User: How does this 87-residue minibinder sit on its target, an S1 motif domain-containing protein from Photinus pyralis?

Target: MDFNRILNKINAAGIGKERKLLKVHEMEVGKVYEIEKFKSIFNAYGRGIVCELTDHVAFFLPQRMAREINDETITQFNKLKMGVVLKQDIIDEGLPQIQLVPIETND

Starting design: SEEEKVRRYLRDYYKLLKRFKEKGDYELMEDAAFGAAQVMAGTAFQEDFQAIQQYVEQQQQNPQLTPDQALKKNVEYLIEILERKLQ

Structure prediction before any mutation:
């Protein structure tokens, strides 16, 4: 059994067991969802990126975004306070517009 | 309603999947397939989500398929389910 296949099964099950999945259709357009941590995962679709949000919620980035974010970029993002926002819902056969945004960190 | 919004999303993903498959755009096929599956999870389509996940895992474990061949099979299976469920 391939080690990567074992990890893919564990990662898929882990997300379903511990955190509720936020889906794009449940997001409020324009609302910034704070990201506590970015993680890369391996699933049946290959490498994906999960955003662990507040309140034990997880959000999977669209694969088109995940392809542009390597592990070095994840390391840098985890040093910053970041959010994810739905800019435009799926409409007229267009993919949903998702953005990552910085969050001001003044304490 | 929540179910009507889920069905609207899946109809739009279905159209995208067919278009991207016809164009042979594997990157957009993968994006749309992943997106559609995520919408199905935890909704009235949960059983269909589980069937898709199992099918995708079977194709990933098949050593005779390239990644693109597996993706095409996965997309074809997803389209077939959506055609049946969204009618």

Reply: The structures and effects described here all come from structure prediction, with no binding measured.

On the binder's first helix, Lys5, Val6 and Tyr9 lie against target His25, and Tyr9 hydrogen bonds to target Asp89. Binder Tyr9, Asp12, Tyr13 and Leu16 gather around Ile90 in a target loop. On the second helix, Glu30 and Asp31 form salt bridges with target Arg67 and Arg64, respectively, while Phe34 meets target Tyr45, Phe60 and Gln63. The third helix offers a hydrogen bond from Gln53 to target Tyr45.

This is our initial working design. Each trial is compared with the working design and replaces it only if it does better.

User: What does D12L do on the first helix?

Reply: The predicted effect is positive. Binder Asp12 rests against target Ile90, whereas leucine also reaches Ile91 and Asp92. A nonpolar side chain probably suits the isoleucines better and avoids placing a negative charge near Asp92. Although binder Glu2 loses a hydrogen bond to target His25, D12L joins the working design.

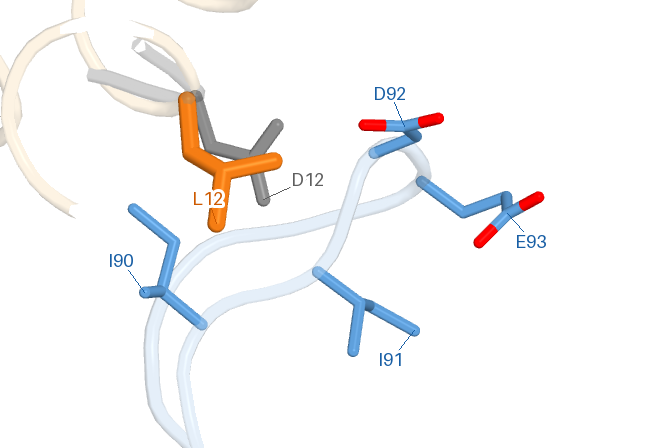
D12L beside target Ile90, Ile91 and Asp92, with the old side chain gray, the new one orange and target residues blue. The close-ups each come from a single predicted structure, whose polar contacts are dashed; a bond that most other predictions lack is treated as absent in the text.

User: And E30K, on the second helix?

Reply: Predicted binding is about the same. Binder Glu30's salt bridge to target Arg67 disappears, and lysine only grazes target Tyr45 and Gln63. Some first-helix packing is also lost, but binder Glu27 takes up a bridge to Arg67, which may compensate. Glu30 stays.

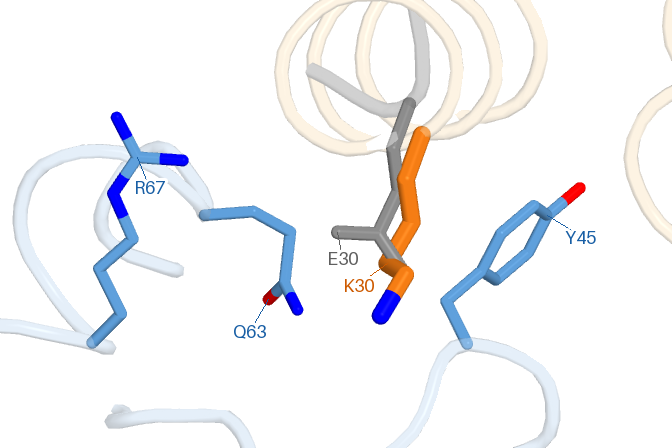
E30K with target Tyr45, Gln63 and Arg67.

User: How does L16Y/R19H fare on the first helix?

Reply: It is a poorer predicted binder. Tyrosine keeps Leu16's contacts with target Ile90, Gly94 and Leu95 and adds hydrogen bonds to that loop's backbone. However, histidine gives up Arg19's hydrogen bond to the backbone of target Asp92, and binder Lys15 loses its salt bridge to the same residue. Those losses may outweigh the gains, though neither mutation is isolated. Both are dropped.

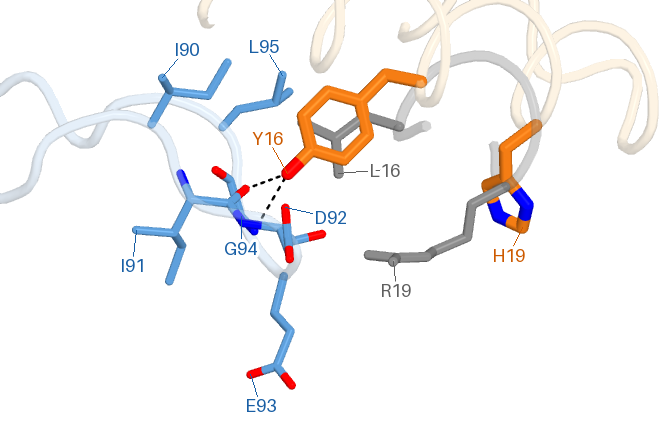
L16Y/R19H along the target loop from Ile90 to Leu95.

User: What about A41L, in the loop after the second helix?

Reply: The predicted effect is neutral. Binder residue 41 hydrogen bonds to target Lys23 through its backbone, which either amino acid can supply. The larger side chain brings no evident benefit, so Ala41 remains.

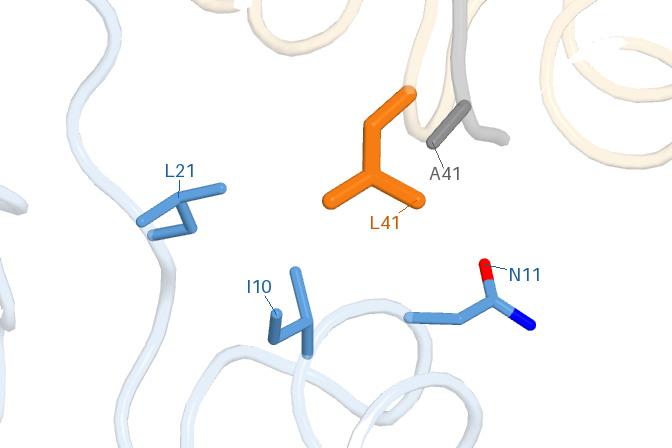
A41L with target Ile10, Asn11 and Leu21.

User: What happens with E27P, early in the second helix?

Reply: Computed binding hardly changes. Binder Glu27 leans on target Arg67 and hydrogen bonds to it through its own backbone, while proline makes only slight contact. Those interactions appear dispensable, and proline is often tolerated near the start of a helix. The mutation is not kept.

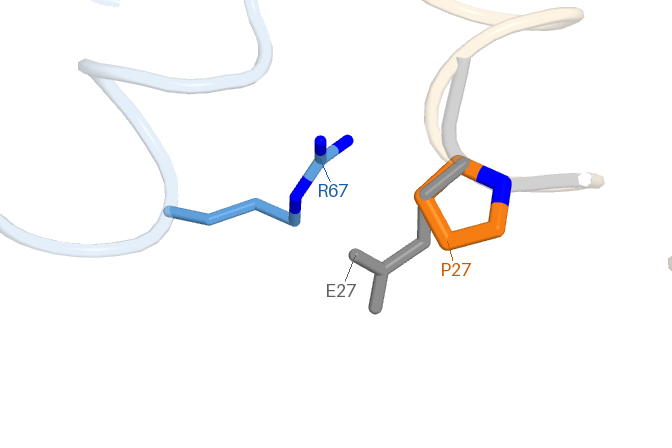
E27P beside target Arg67.

User: And Q46Y, on the third helix?

Reply: It is expected to bind about as well as the working design. Binder Gln46 merely brushes target Asn11, and tyrosine finds no lasting partner, suggesting that this position is peripheral. Gln46 stays.

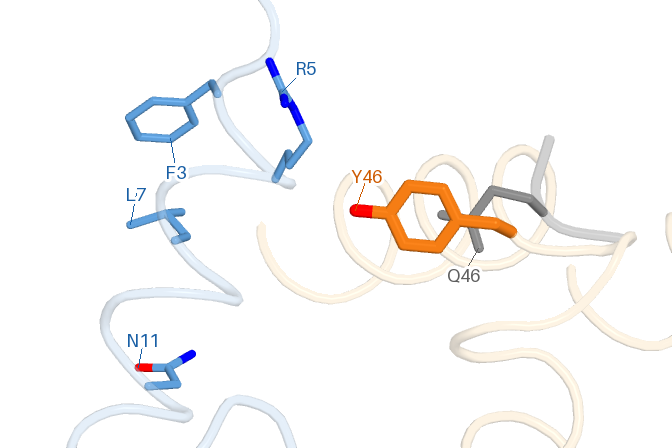
Q46Y with target Phe3, Arg5, Leu7 and Asn11.

User: What does K15R/R19D/D31P do across the first two helices?

Reply: Predicted binding is far weaker. The variant cannot be placed reliably on the target, so its contacts are unknown. In the working design, binder Lys15 and Arg19 hold target Asp92, while Asp31 engages both the charge and the backbone of target Arg64. Aspartate at 19 could repel Asp92, and proline at 31 cannot form a salt bridge and may distort the helix. The causes cannot be separated, and none of the mutations is kept.

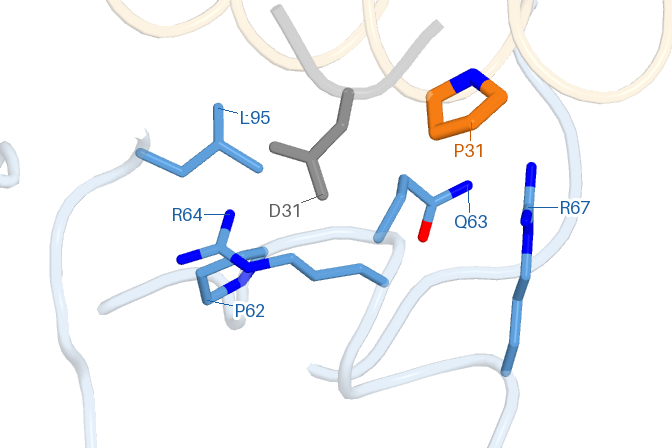
D31P with target Pro62, Gln63, Arg64, Arg67 and Leu95.

User: How about F34Q, on the second helix?

Reply: This mutation is computed to be favorable. Binder Phe34 contacts target Tyr45, Phe60 and Gln63, and glutamine retains only Gln63. Elsewhere, the backbone of binder Gln38 gains a hydrogen bond to target Lys23, and binder Glu2 is no longer near the like charge of target Glu26. Reduced packing does not explain the gain, though the binder may settle more comfortably without the ring. F34Q is carried forward.

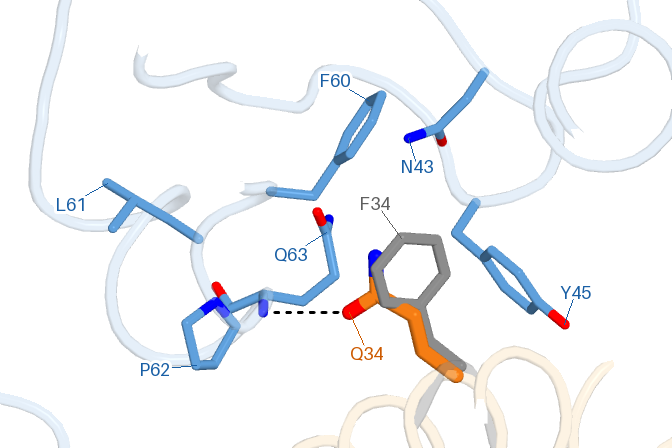
F34Q among target Tyr45, Phe60 and Gln63.

User: What comes of L28S/Q60R, on the second and third helices?

Reply: The result is a better predicted binder. Serine, like Leu28, only skims target Leu95, and arginine extends Gln60's faint contact with target Ala44 to Asn43 and Gly46. The clearer changes lie elsewhere: binder Gln53 now rests on and hydrogen bonds to target Tyr45, and binder Val56 meets Ala44. Binder Asp31 loses its contact with Leu95, and Gln38 its bond to target Lys23. Closer seating of the third helix may explain the net gain. Both mutations enter the working design, sharing the credit.

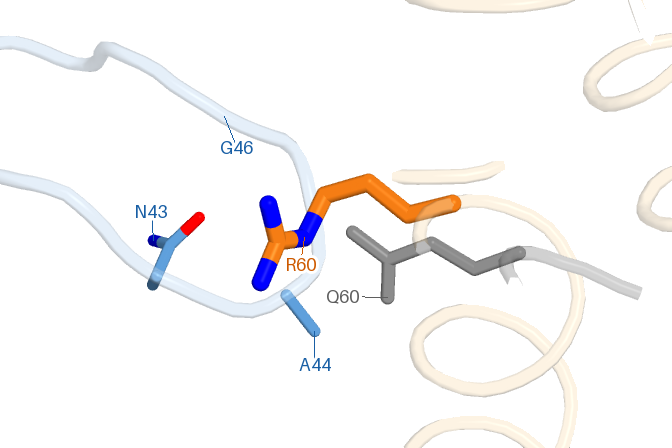
Q60R near target Asn43, Ala44 and Gly46.

User: And F49Y/V56I, both on the third helix?

Reply: Predicted binding stays level. Binder residue 49 has no consistent target contact in either form, and isoleucine covers target Ala44 and Tyr45 as Val56 does. Tyr45 gains packing from binder Gln34 but loses it from Gln53, perhaps an even exchange. Neither mutation is adopted.

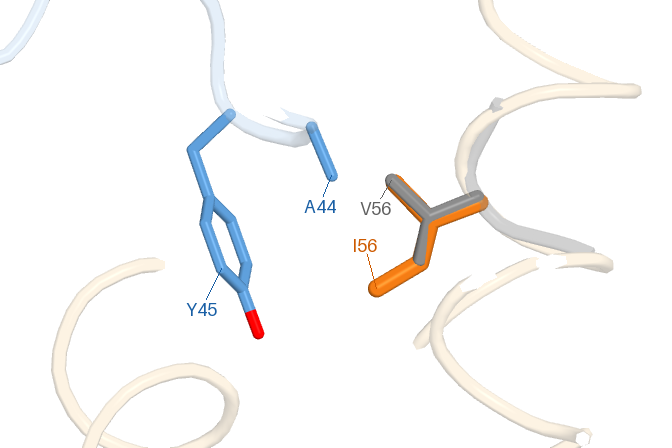
V56I beside target Ala44 and Tyr45.

User: What about V39A/G42D, where the second helix runs into the loop?

Reply: The pair is computed to be neutral. Alanine gives up most of Val39's contact with target His25, and binder residue 42 stays at the fringe of target Lys23, forming no salt bridge despite its new charge. Valine's packing seems unnecessary, unless the mutations offset each other. The working design is unchanged.

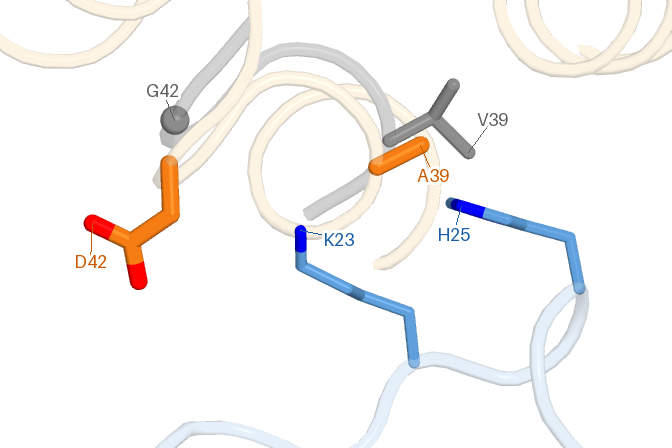
V39A/G42D with target Lys23 and His25.

User: What does E57Q do on the third helix?

Reply: There is no appreciable predicted effect. Binder Glu57 has only a glancing contact with target Ala44, and glutamine has none that persists. Binder Gln53 also packs less against target Tyr45, without apparent cost. The charge at 57 seems to matter little, and Glu57 stays.

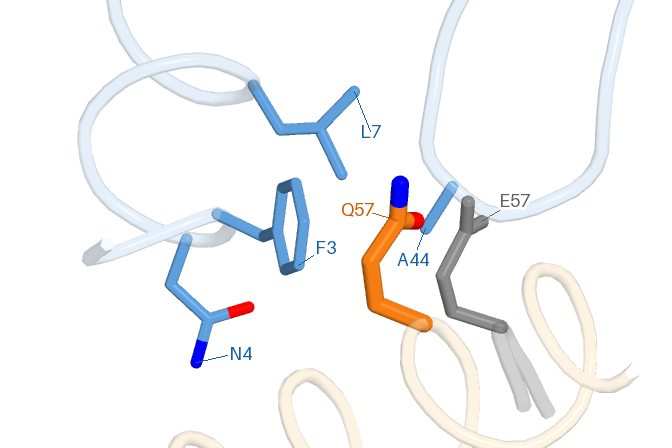
E57Q with target Phe3, Asn4, Leu7 and Ala44.

User: How does V39I fare on the second helix?

Reply: It is expected to be a weaker binder. Valine and isoleucine both lie against target His25, so the contacts alone do not explain this. Since alanine is tolerated in V39A/G42D, there may be little room for extra bulk. V39I is discarded.

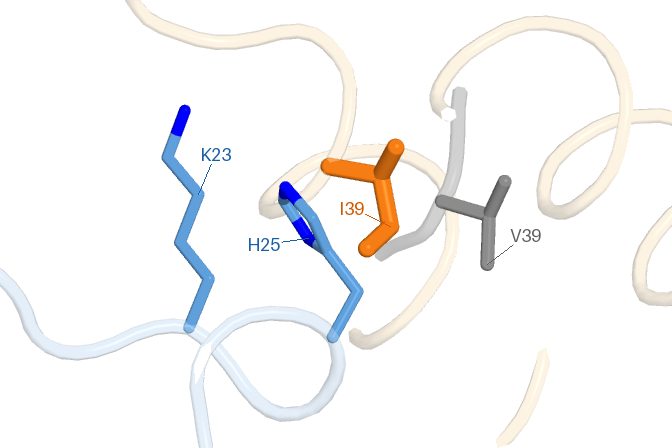
V39I beside target Lys23 and His25.

User: And E27A, at the other end of that helix?

Reply: Predicted binding is essentially unchanged. Alanine loses most of Glu27's contact with target Arg67, while the backbone of binder Gln38 regains its hydrogen bond to target Lys23. As with E27P, the glutamate appears optional, but it remains in the working design.

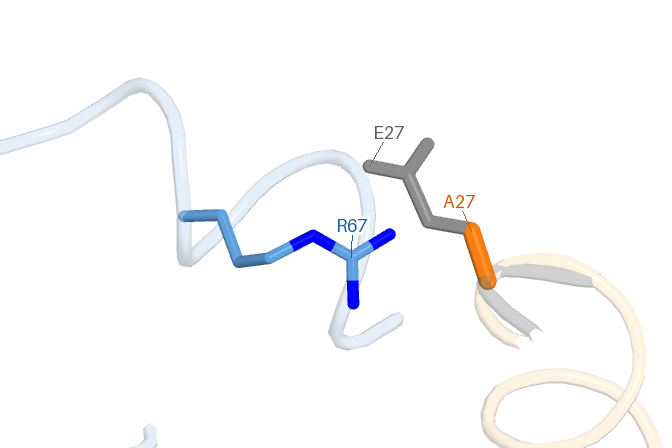
E27A beside target Arg67.

User: What does F49Y do by itself?

Reply: Its predicted effect is neutral. Neither ring at this third-helix position makes sustained contact with the target, so the added hydroxyl presumably has no partner there. This agrees with the F49Y/V56I trial, and Phe49 stays.

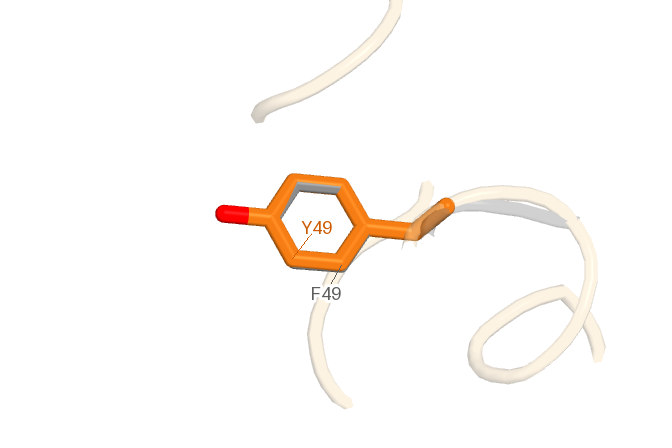
F49Y with the old binder laid onto the new pose and no target residue near enough to draw.

User: What about Y13R/E57K, on the first and third helices?

Reply: The predicted effect is strongly negative, and no dependable bound arrangement emerges. In the working design, Tyr13 lies against target Ile90, Leu95 and Pro96, while Glu57 hardly reaches target Ala44. Putting arginine into that nonpolar patch is a plausible cause. Still, E57Q only removes a charge, so the reversal in E57K cannot be excused. Both are dropped.

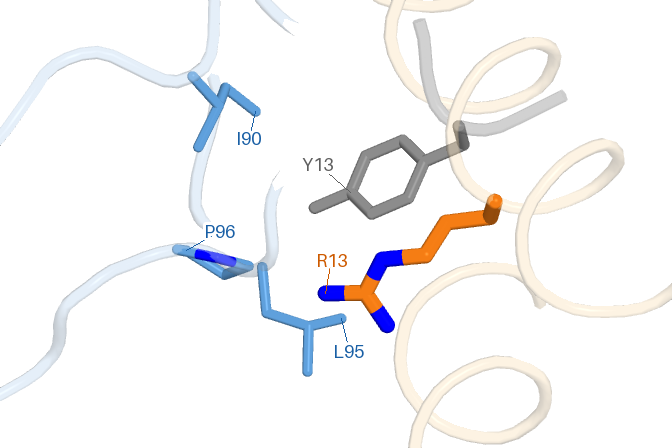
Y13R with target Ile90, Leu95 and Pro96.

User: How does Y9F/R19K do on the first helix?

Reply: It is a far poorer predicted binder. Phenylalanine still meets target His25 and Ile90, but lacks the hydroxyl for Tyr9's hydrogen bond to target Asp89. Lysine trades Arg19's bond to the target Asp92 backbone for a salt bridge and backbone hydrogen bond with Glu93. Target Leu95 also loses contact with binder Tyr13 and gains it with Asp31. Either mutation could be responsible, suggesting that even conservative changes can upset precise polar contacts. Neither is kept.

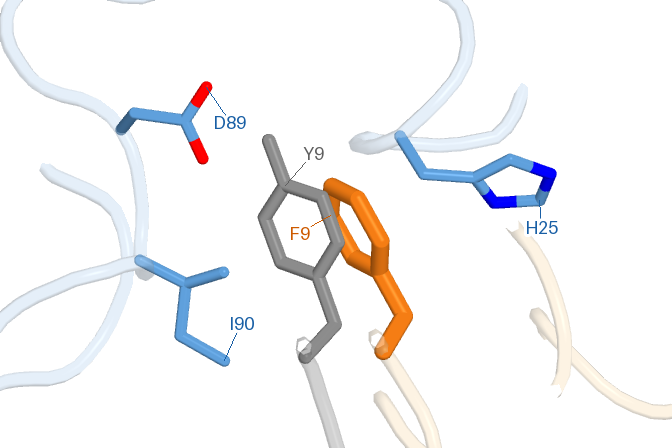
Y9F with target His25, Asp89 and Ile90.

User: And A33L/G35M/V39A, along the second helix?

Reply: This is expected to be a much stronger binder. Binder Ala33 and Gly35 have no stable target contacts, whereas Leu33 reaches target Tyr45 and Met35 lies against target Pro62 and Pro96. Ala39 eases away from target His25. Binder Ala32 also gains contact with target Leu95, and Glu27 exchanges packing for a salt bridge with target Arg67. Covering more nonpolar surface probably helps, as may replacing a flexible glycine within a helix, but no single mutation can take the credit. All three are kept.

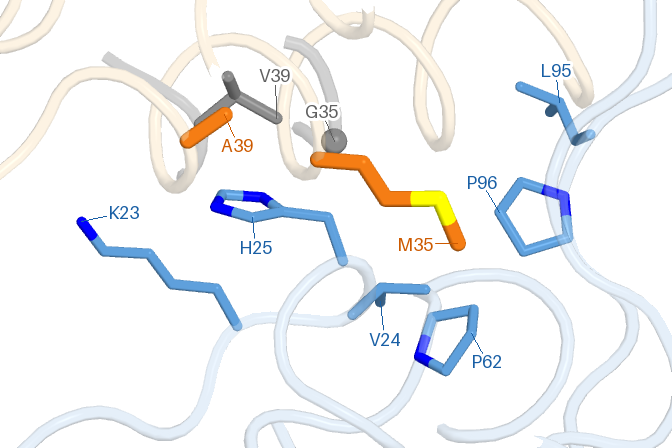
G35M/V39A with target Lys23, His25, Pro62, Leu95 and Pro96.

User: Which design is best overall?

Reply: The one carrying D12L/L28S/A33L/F34Q/G35M/V39A/Q60R. Its predicted binding is far stronger than the starting design's, and its interface is modelled with confidence.

Final design: SEEEKVRRYLRLYYKLLKRFKEKGDYESMEDALQMAAQAMAGTAFQEDFQAIQQYVEQQRQNPQLTPDQALKKNVEYLIEILERKLQ

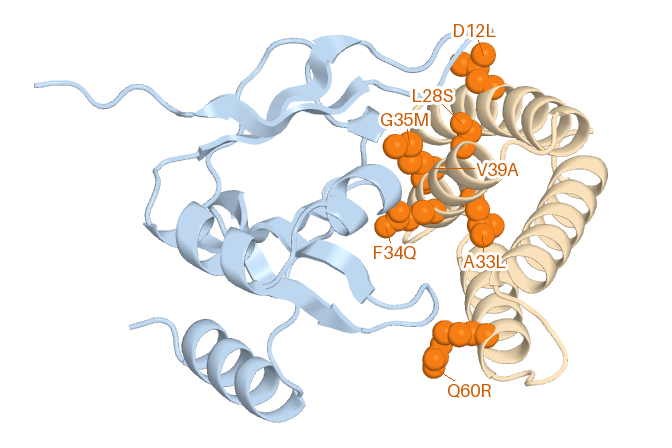
The whole final complex, with the target pale blue, the binder pale orange and side chains that differ from the start as orange spheres.

User: What does this target want from a binder?

Reply: The predictions favor nonpolar coverage of the target loop from Ile90 to Pro96, supplied by binder Tyr9, Leu12, Tyr13 and Leu16. They favor keeping polar partners around it: Tyr9's hydroxyl for target Asp89, and Arg19 for the backbone of target Asp92.

On the second helix, they favor Leu33 against target Tyr45 and Met35 against target Pro62 and Pro96, together with glutamine over phenylalanine at 34 and a small residue at 39. Acidic binder Asp31 pairs with target Arg64, whereas Glu27 and Glu30, facing target Arg67, are individually replaceable. On the third helix, polar Gln53 and nonpolar Val56 cover the target's Ala44 and Tyr45 patch in designs carrying L28S/Q60R.

The predictions argue against isoleucine at binder position 39. They also disfavor combinations that put a charge at 13, tyrosine at 16 or proline at 31, remove Tyr9's hydroxyl or replace Arg19, though none of those changes is tested alone. Enlarging binder residues 41, 46 or 49 offers no predicted gain.